The target was a BIG2 domain-containing protein: MNRKGLRFLGAFATLLYMLALAGCGHDQQLTSITVEPNTEDFGFPDPSLQVQLRALGHYIHPPVTKDITDQVTWATNTAAVATVSATGLLAPGGAACGDAQITATVRTNHSTADRPSTGAIITGSMTATVECP

The starting antibody Fv, with its heavy chain (HC) and light chain (LC) each numbered sequentially: VH: QVQLVQSGAEVKKPGSSVKVSCKASGGTSSNPADSWVRQAPGQGLEYLGWIYVLFGYTKYNEKFKGRVTITADKSTSTAYMELSSLRSEDTAVYYCARTERLKGIRSYYPEYWGQGTMVTVSS VL: DVVMTQSPLSLPVTLGQPASISCRSSQSLVTSTGNTYLYWFQQRPGQSPRRLIYKVSNRDSGVPDRFSGSGSGTDFTLKISRVEAEDVGVYYCMQKKHEPGTFGQGTKLEIK

Folding the sequences together gives this model.
């Protein structure tokens, strides 16, 4: 192997190694959120009913699932039917029956090789129900 | 198990009001719901409204908006339905019904009915 | 209001024979969580109504297994596999998906 071929082979191996490091360990990207349970039927509500929700973040690079319950923003579209705390504690609202959608939202600040940081919004949801008498 | 006993029959003049009581005994639920239904002679069933007793939240059939009031007294286990501005077409049997939440059971809510209260509206 | 339409309105049945009552709603009774709020009631002569079936197909406690409910969406059926003398009365379907709750017209079951 001549000196040009050896330097070329070494530079090529160094470039492949650096590309492998850049593609595999630098950034995880949140792609979706799953809320557990996905549904909750309170039936006829009791003020003492409380359900702790979990938010599971699904990441790539590498594929992994993490519990991000304390990192999401929890919201309800109908607080009269069902409320959710900042920690994901779900309870009947006590002022209406029917359905409420509960959302878990993350605004990403993460830069990735695949995706420029723009503050993407990732949302998962679940449905809470209070039965009408 | 649960027994619902309603107040006695009433004869009323047009323009007056009636208040029907419904006393529950034997129940164990911490959060019952009480519903009111009427049946005109020879006719079907018609919802008036309901109350979640613990929350005090009520819902009324818009047909009766402004004329019906549903309340509950937790200390006596008694629900009330008041219908005002009575008309001859309000002549009916009035039923109360209670749905109870059993502790530790989420798939079944037993439902009980009162014996009915005849309200007659005539001049 | 949601209109509940029953068929037939009068149902004479020979003792020991099956009976079938149809109920159709003017709107879907299915919630976003997958529950269907369709109920069946029995009113025997001179008595208060009694719930037989809750949420389409579930028998209330103490209801004989000869009663069964089925259906989906807007079309529902109550079946009695073998009619007994105690089954005489009026049967109502009822919905609680849409406020106010509404009943069908009733089906009067009589023994021939």
């Amino acid at each position: 192997m001549n000196r040009k071929g050896l330097r070329f082979l070494g530079a090529f191996a160094t470039l492949l190694y650096m590309l492998a490091l850049a593609g595999c360990g630098h950034d995880q990207q949140l792609t979706s959120i799953t809320v557990e349970p996905n549904t909750e039927d309170f039936g006829f509500p009791d003020p003492s009913l409380q359900v702790q929700l979990r938010a599971l973040g699904h990441y790539i690079h590498p594929p992994v699932t993490k519990d991000i319950t304390d990192q999401v923003t929890w919201a309800t579209n109908t607080a009269a039917v069902a409320t959710v705390s900042a920690t994901g504690l779900l309870a009947p609202g006590g002022a209406a029956c029917g359905d409420a959608q509960i959302t878990a939202t993350v605004r990403t600040n993460h830069s990735t090789a695949d995706r420029p940081s723009t503050g993407a919004i990732i949302t998962g949801s679940m449905t809470a129900t209070v039965e009408c008498p | 198990q649960v027994q619902l006993v309603q107040s006695g029959a009433e004869v009323k003049k047009p323009g007056s009001s009636v208040k029907v009581s419904c006393k529950a005994s034997g129940g164990t639920s911490s959060n019952p719901a009480d519903s009111w239904v009427r049946q005109a002679p020879g006719q079907g069933l018609e919802y008036l409204g309901w109350i979640y007793v613990l929350f005090g939240y009520t819902k009324y059939n818009e047909k009766f908006k402004g004329r019906v009031t549903i309340t509950a007294d937790k200390s006596t286990s008694t629900a009330y339905m008041e219908l005002s501005s009575l008309r001859s077409e309000d002549t009916a049997v009035y039923y109360c019904a209670r749905t109870e939440r059993l502790k530790g059971i989420r798939s079944y809510y037993p439902e009980y009915w009162g014996q009915g209260t005849m309200v007659t509206v005539s001049s | 209001d949601v209109v509940m339409t029953q068929s037939p309105l009068s149902l004479p049945v020979t003792l020991g024979q099956p009976a079938s009552i149809s109920c159709r709603s003017s709107q879907s009774l299915v919630t976003s969580t997958g529950n269907t709020y369709l109920y069946w009631f029995q009113q025997r002569p001179g008595q208060s109504p009694r719930r037989l079936i809750y949420k389409v197909s579930n028998r209330d406690s103490g209801v004989p297994d000869r009663f069964s409910g089925s259906g989906s969406g807007t079309d529902f059926t109550l079946k009695i596999s073998r009619v007994e003398a105690e089954d005489v009365g009026v049967y109502y379907c009822m919905q609680k998906k849409h406020e106010p709750g509404t009943f069908g017209q009733g089906t009067k079951l009589e023994i021939k």

All structures and binding effects here were computed rather than measured, so experiments might show otherwise.

The first round tried HC F55Y in CDR-H2, where the phenylalanine lay against target P45, P47 and G94. The replacement was predicted to be affinity-neutral, and the starting design remained the running best. Tyrosine kept P45 and G94 but let go of P47, and its hydroxyl found no evident partner.

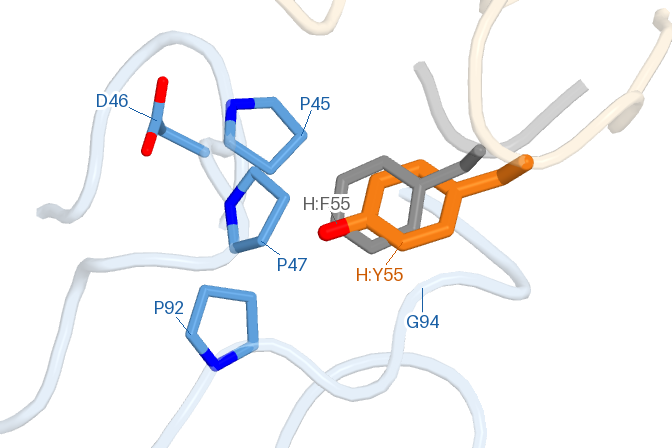
HC F55Y beside target P45, P47 and G94, with the old side chain gray, the new one orange and the target blue. These views use one predicted model apiece and draw its polar contacts as dashes; the discussion ignores those that don't recur across predictions.

Round two combined HC Y52F + HC F55S. HC Y52 had touched target F44, P45, V130 and P133 and hydrogen-bonded to the E131 backbone, alongside the HC F55 ring. Relative to the running best, the pair seemed to leave modelled complex formation unaffected, and it was not kept. HC F52 lost the hydrogen bond but held F44, P45 and P133 and added target A95 and A96, while the serine reached only A95. The ring at HC 52 may therefore have mattered more than its hydroxyl.

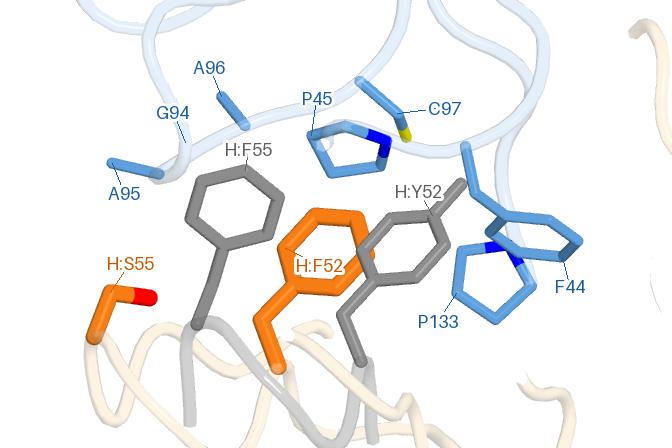
HC Y52F + HC F55S with target F44, P45, A95, A96 and P133.

Next came HC N31R + LC K96D. The asparagine had touched target P45 and D46, bonding to the P45 backbone, and the lysine had bonded to the backbone of target P133. Predicted affinity fell sharply, and the variant was dropped. It could not be placed reliably on the target, so there were no contacts to explain the loss.

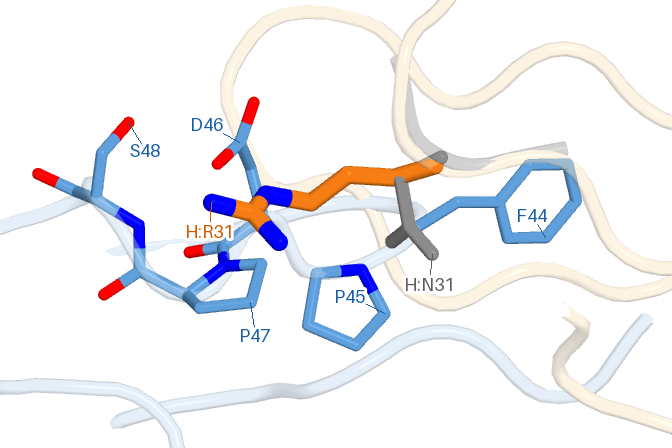
HC N31R, laid onto the earlier design's pose, near target P45, D46 and P47.

Round four introduced HC P32A + HC F55Y + HC R101N + LC S32G. HC P32 had no lasting contact, HC F55 covered target P45, P47 and G94, HC R101 bonded to the target backbone at F42 and F44, and LC S32 bonded to target D99. The variant was predicted to bind better and became the running best. HC N101 both bonded to and lay against F44, HC Y55 kept the old ring's contacts, and LC G32 still held D99 through its backbone. Nearby, LC T31 gained target T129, and LC T33 gained target T39 and A128. Glycine may have let CDR-L1 settle closer, but no single replacement could be credited.

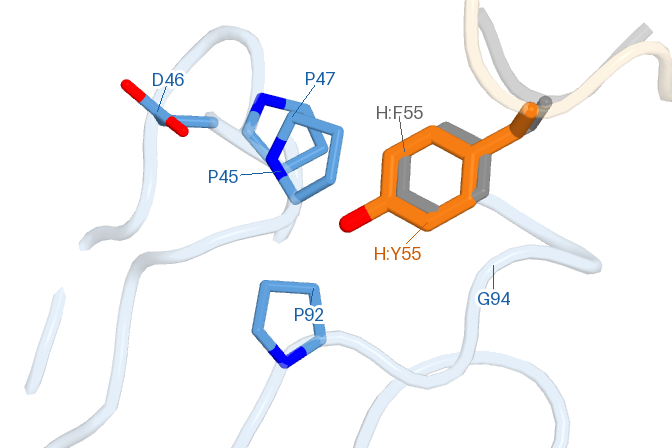
HC F55Y with target P45, D46, P47, P92 and G94.

In round five, HC Y109W replaced a CDR-H3 tyrosine that had touched target G43, F44 and E131 and bonded to the F44 backbone. Engineered into the running best, it loosened predicted binding and was set aside. Tryptophan covered target F42, G43 and F44 but gave up E131 and the hydrogen bond, suggesting that a larger ring was a poor trade at this partly polar spot.

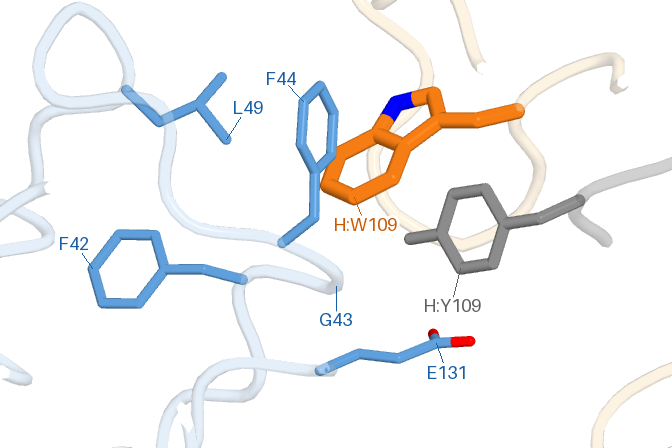
HC Y109W among target F42, G43, F44 and E131.

Round six, HC S35F + HC Y109K, changed the same tyrosine along with a serine that only grazed target P133. The computed effect was neutral, and neither was retained. The phenylalanine also just brushed P133, while lysine ran along target G43 and F44 and formed a salt bridge with E131. Engaging that carboxylate, as tryptophan had not, may have made up for the missing ring.

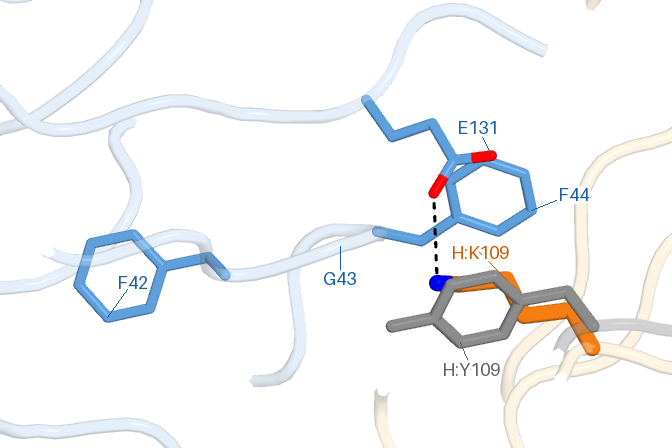
HC Y109K beside target G43, F44 and E131.

Round seven tried HC Y52K, at the tyrosine that sat against target F44, P45 and P133 and bonded to the E131 backbone. Relative to the running best, it was predicted to disfavor complex formation and was discarded. Lysine only skimmed those hydrophobic residues, and HC W50, Y55 and Y57 also lost contacts. A flexible, charged chain probably could not stand in for a ring that supported the surrounding CDR-H2 packing.

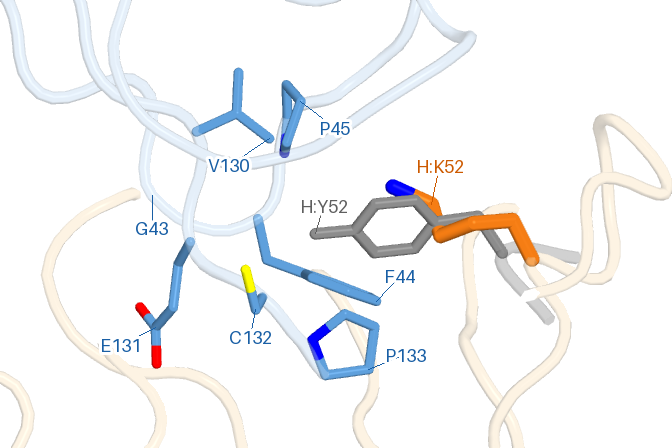
HC Y52K with target F44, P45, E131 and P133.

Round eight paired HC Y57T + LC T33S. The tyrosine had rested on target A95 and A96, and the threonine had touched target T39, T127, A128 and T129, bonding to the last. Predicted affinity increased, and both were carried forward. HC T57 kept A95 and bonded to the backbone of target G94, while LC S33 kept its T129 bond and added one to the backbone of target E40. Small hydroxyl side chains may have suited these exposed backbone groups, although the two effects were not separated.

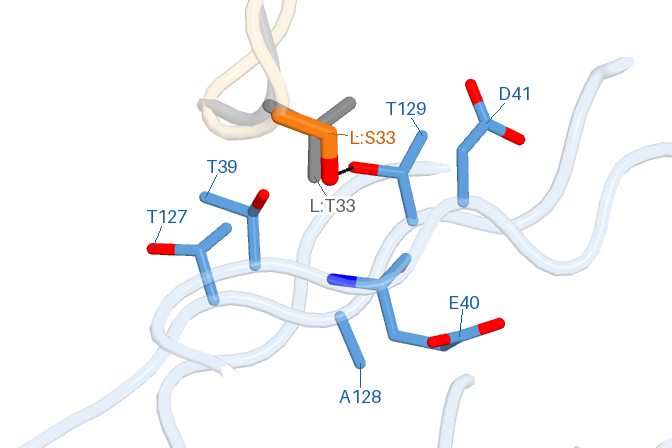
LC T33S beside target T39, E40, D41 and T129.

Round nine brought HC Y52G + HC T57I + HC R106M + LC N35D. These residues had supplied, respectively, the ring against target F44, P45 and P133, the bond to G94, a salt bridge to E40 and a hydrogen bond to D41. The variant was predicted to bind far worse and went no further. The pose shifted, the isoleucine lay on target P45 and P47, and the other new residues made no stable contact. Losing the ring and salt bridge, and placing a carboxylate near target D41, could all have contributed.

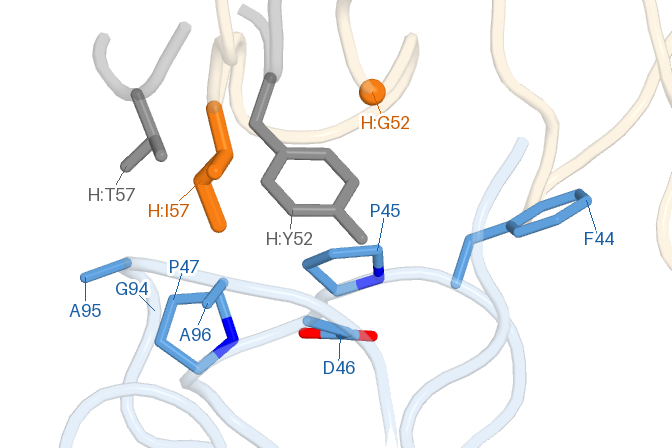
HC Y52G + HC T57I near target F44, P45, P47 and G94.

In round ten, LC Y37M replaced a CDR-L1 tyrosine that had bonded to target D41 and touched T129 and E131. Built into the running best, it tightened modelled binding and was kept. Methionine touched only E131, but LC S33 gained a backbone hydrogen bond to T129. The slimmer side chain perhaps let the loop sit better against the target strand, since its own contacts did not explain the gain.

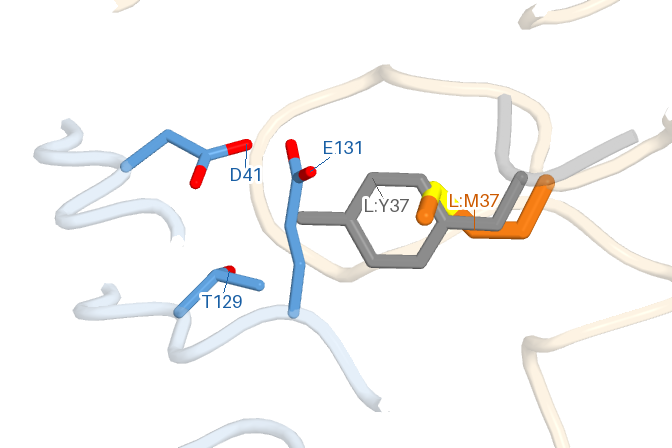
LC Y37M with target D41, T129 and E131.

Round eleven tested HC Y55S + HC R106G, at the ring over target P45, P47 and G94 and the arginine paired with target E40. The prediction was affinity-reducing, and the running best stood. Neither new residue kept hold of the target. Because serine at HC 55 had been tolerated in round two, the lost salt bridge was the likelier cause, though the backgrounds differed.

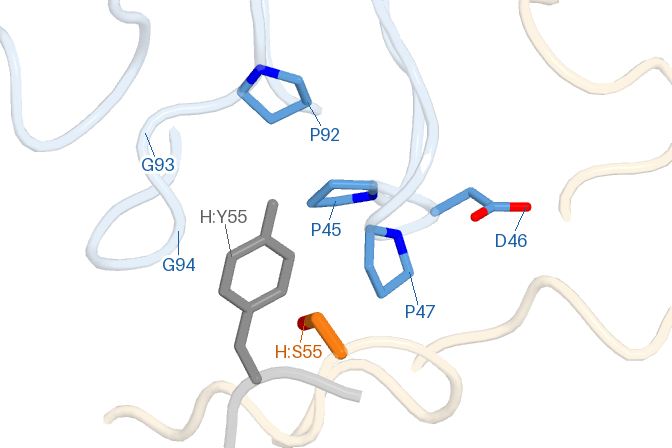
HC Y55S near target P45, P47 and G94.

Round twelve made HC W50A + HC T57W + HC N101W + LC K55H. In that order, the old residues had touched target P133, bonded to the G94 backbone, bonded to the F44 backbone and formed a salt bridge with E131. Against the running best, the set seemed to disfavor the modelled complex and was not adopted. Alanine still reached P133, but both tryptophans made contact without the backbone bonds, histidine offered E131 only a hydrogen bond, and HC R106 lost target E40. Added bulk apparently did not repay the lost polar interactions.

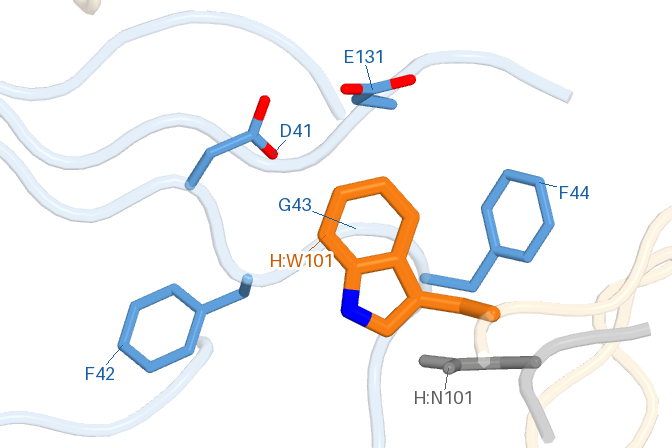
HC N101W beside target F42, G43 and F44.

Round thirteen tried LC S33K, where serine now lay against target D41 and bonded to T129 through both backbone and side chain. Computed affinity decreased steeply, so serine stayed. Lysine formed a salt bridge with D41, but the T129 bonds disappeared, and LC T31, N35 and M37 lost target T129, D41 and E131, respectively. The long side chain probably pushed CDR-L1 out of its close fit.

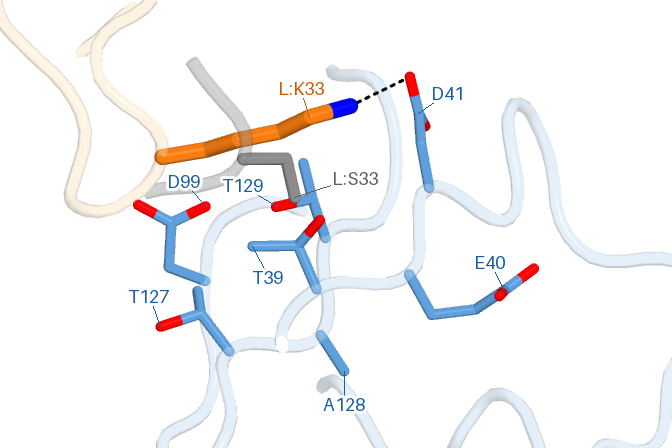
LC S33K among target E40, D41, D99 and T129.

In round fourteen, HC A33M replaced a CDR-H1 alanine that touched target F44 and P133. The variant was expected to bind about equally and was not taken forward. Methionine met the same residues, so its extra length seemed to be accommodated without adding anything.

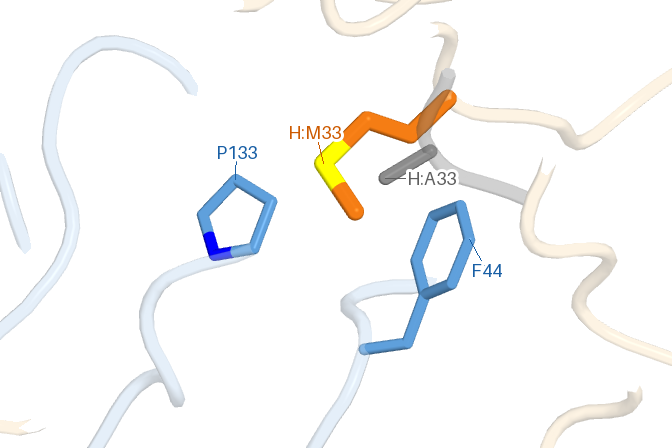
HC A33M with target F44 and P133.

Round fifteen combined HC Y52V + LC E99F. The tyrosine had contacted target F44, P45, E131 and P133, and the glutamate had lain against target C97 and C132. Introduced into the running best, the pair loosened predicted binding and was dropped. Valine reached only target P45 and D46, phenylalanine scarcely met the cysteines, and HC L54 and Y55 lost contacts. This echoed the CDR-H2 disruption seen with lysine at HC 52, although the LC replacement may have shared the blame.

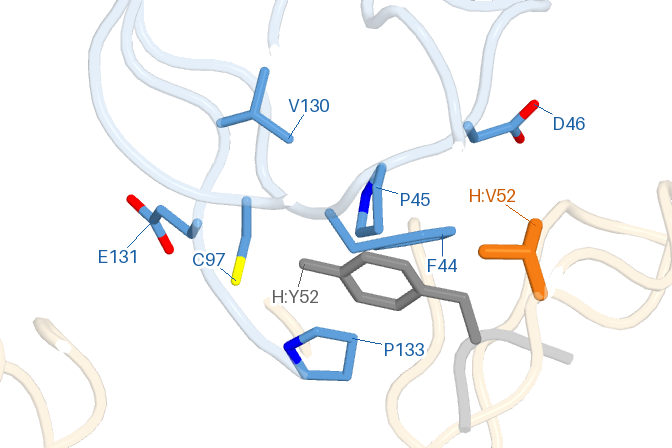
HC Y52V near target F44, P45, D46 and P133.

Round sixteen, HC T57Y + LC S33T, restored the starting residues where threonine bonded to target G94 and serine to target T129. It was predicted to be affinity-neutral, leaving the running best unchanged. Tyrosine again covered target A95 and A96, threonine regained its broader contacts around T129, and LC N35 gained a bond to target E131. The advantage seen in round eight may thus have depended on its background, which had since acquired LC M37.

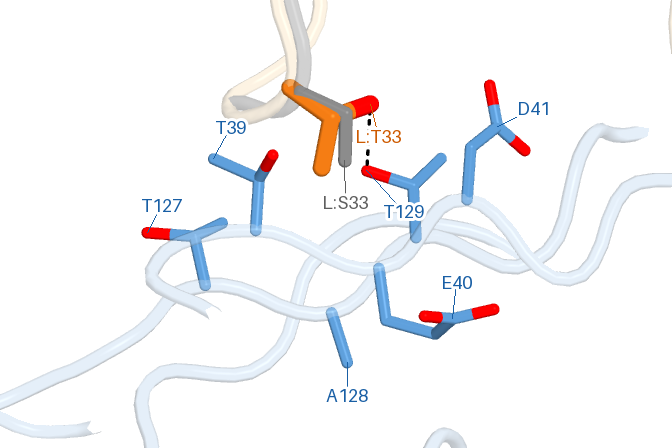
LC S33T beside target T39, T127, A128 and T129.

The overall best came from round ten and was predicted to bind far better than the start, with a confidently modelled interface. It carried HC P32A + HC F55Y + HC Y57T + HC R101N + LC S32G + LC T33S + LC Y37M.

Its sequence was: VH: QVQLVQSGAEVKKPGSSVKVSCKASGGTSSNAADSWVRQAPGQGLEYLGWIYVLYGTTKYNEKFKGRVTITADKSTSTAYMELSSLRSEDTAVYYCARTENLKGIRSYYPEYWGQGTMVTVSS VL: DVVMTQSPLSLPVTLGQPASISCRSSQSLVTGSGNTMLYWFQQRPGQSPRRLIYKVSNRDSGVPDRFSGSGSGTDFTLKISRVEAEDVGVYYCMQKKHEPGTFGQGTKLEIK

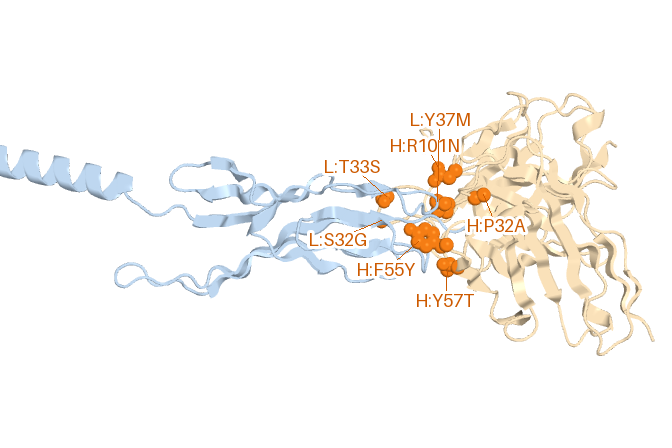
The final complex, with the target pale blue, the binder pale orange and side chains that differ from the start as orange spheres.

Against this target, the predictions favored an aromatic ring at HC 52 over target F44, P45 and P133; every variant without one fared worse. Around it, they favored modest polar side chains that reached the target backbone, with HC N101 at F44 and HC T57 at G94, although tyrosine also served at HC 57. The target's acidic residues were best met by positive charges or hydrogen-bond donors: HC R106 at E40, LC K55 at E131 and LC N35 at D41, though these were only changed alongside other positions. In CDR-L1, the preference was for small residues at LC 32 and 33, close to target D99 and T129, with methionine at LC 37. HC 33 and HC 55 appeared more forgiving. The predictions argued against tryptophan at HC 109, against exchanging backbone hydrogen bonds for bulk, and strongly against lysine at LC 33, where a new salt bridge came at the cost of the surrounding contacts.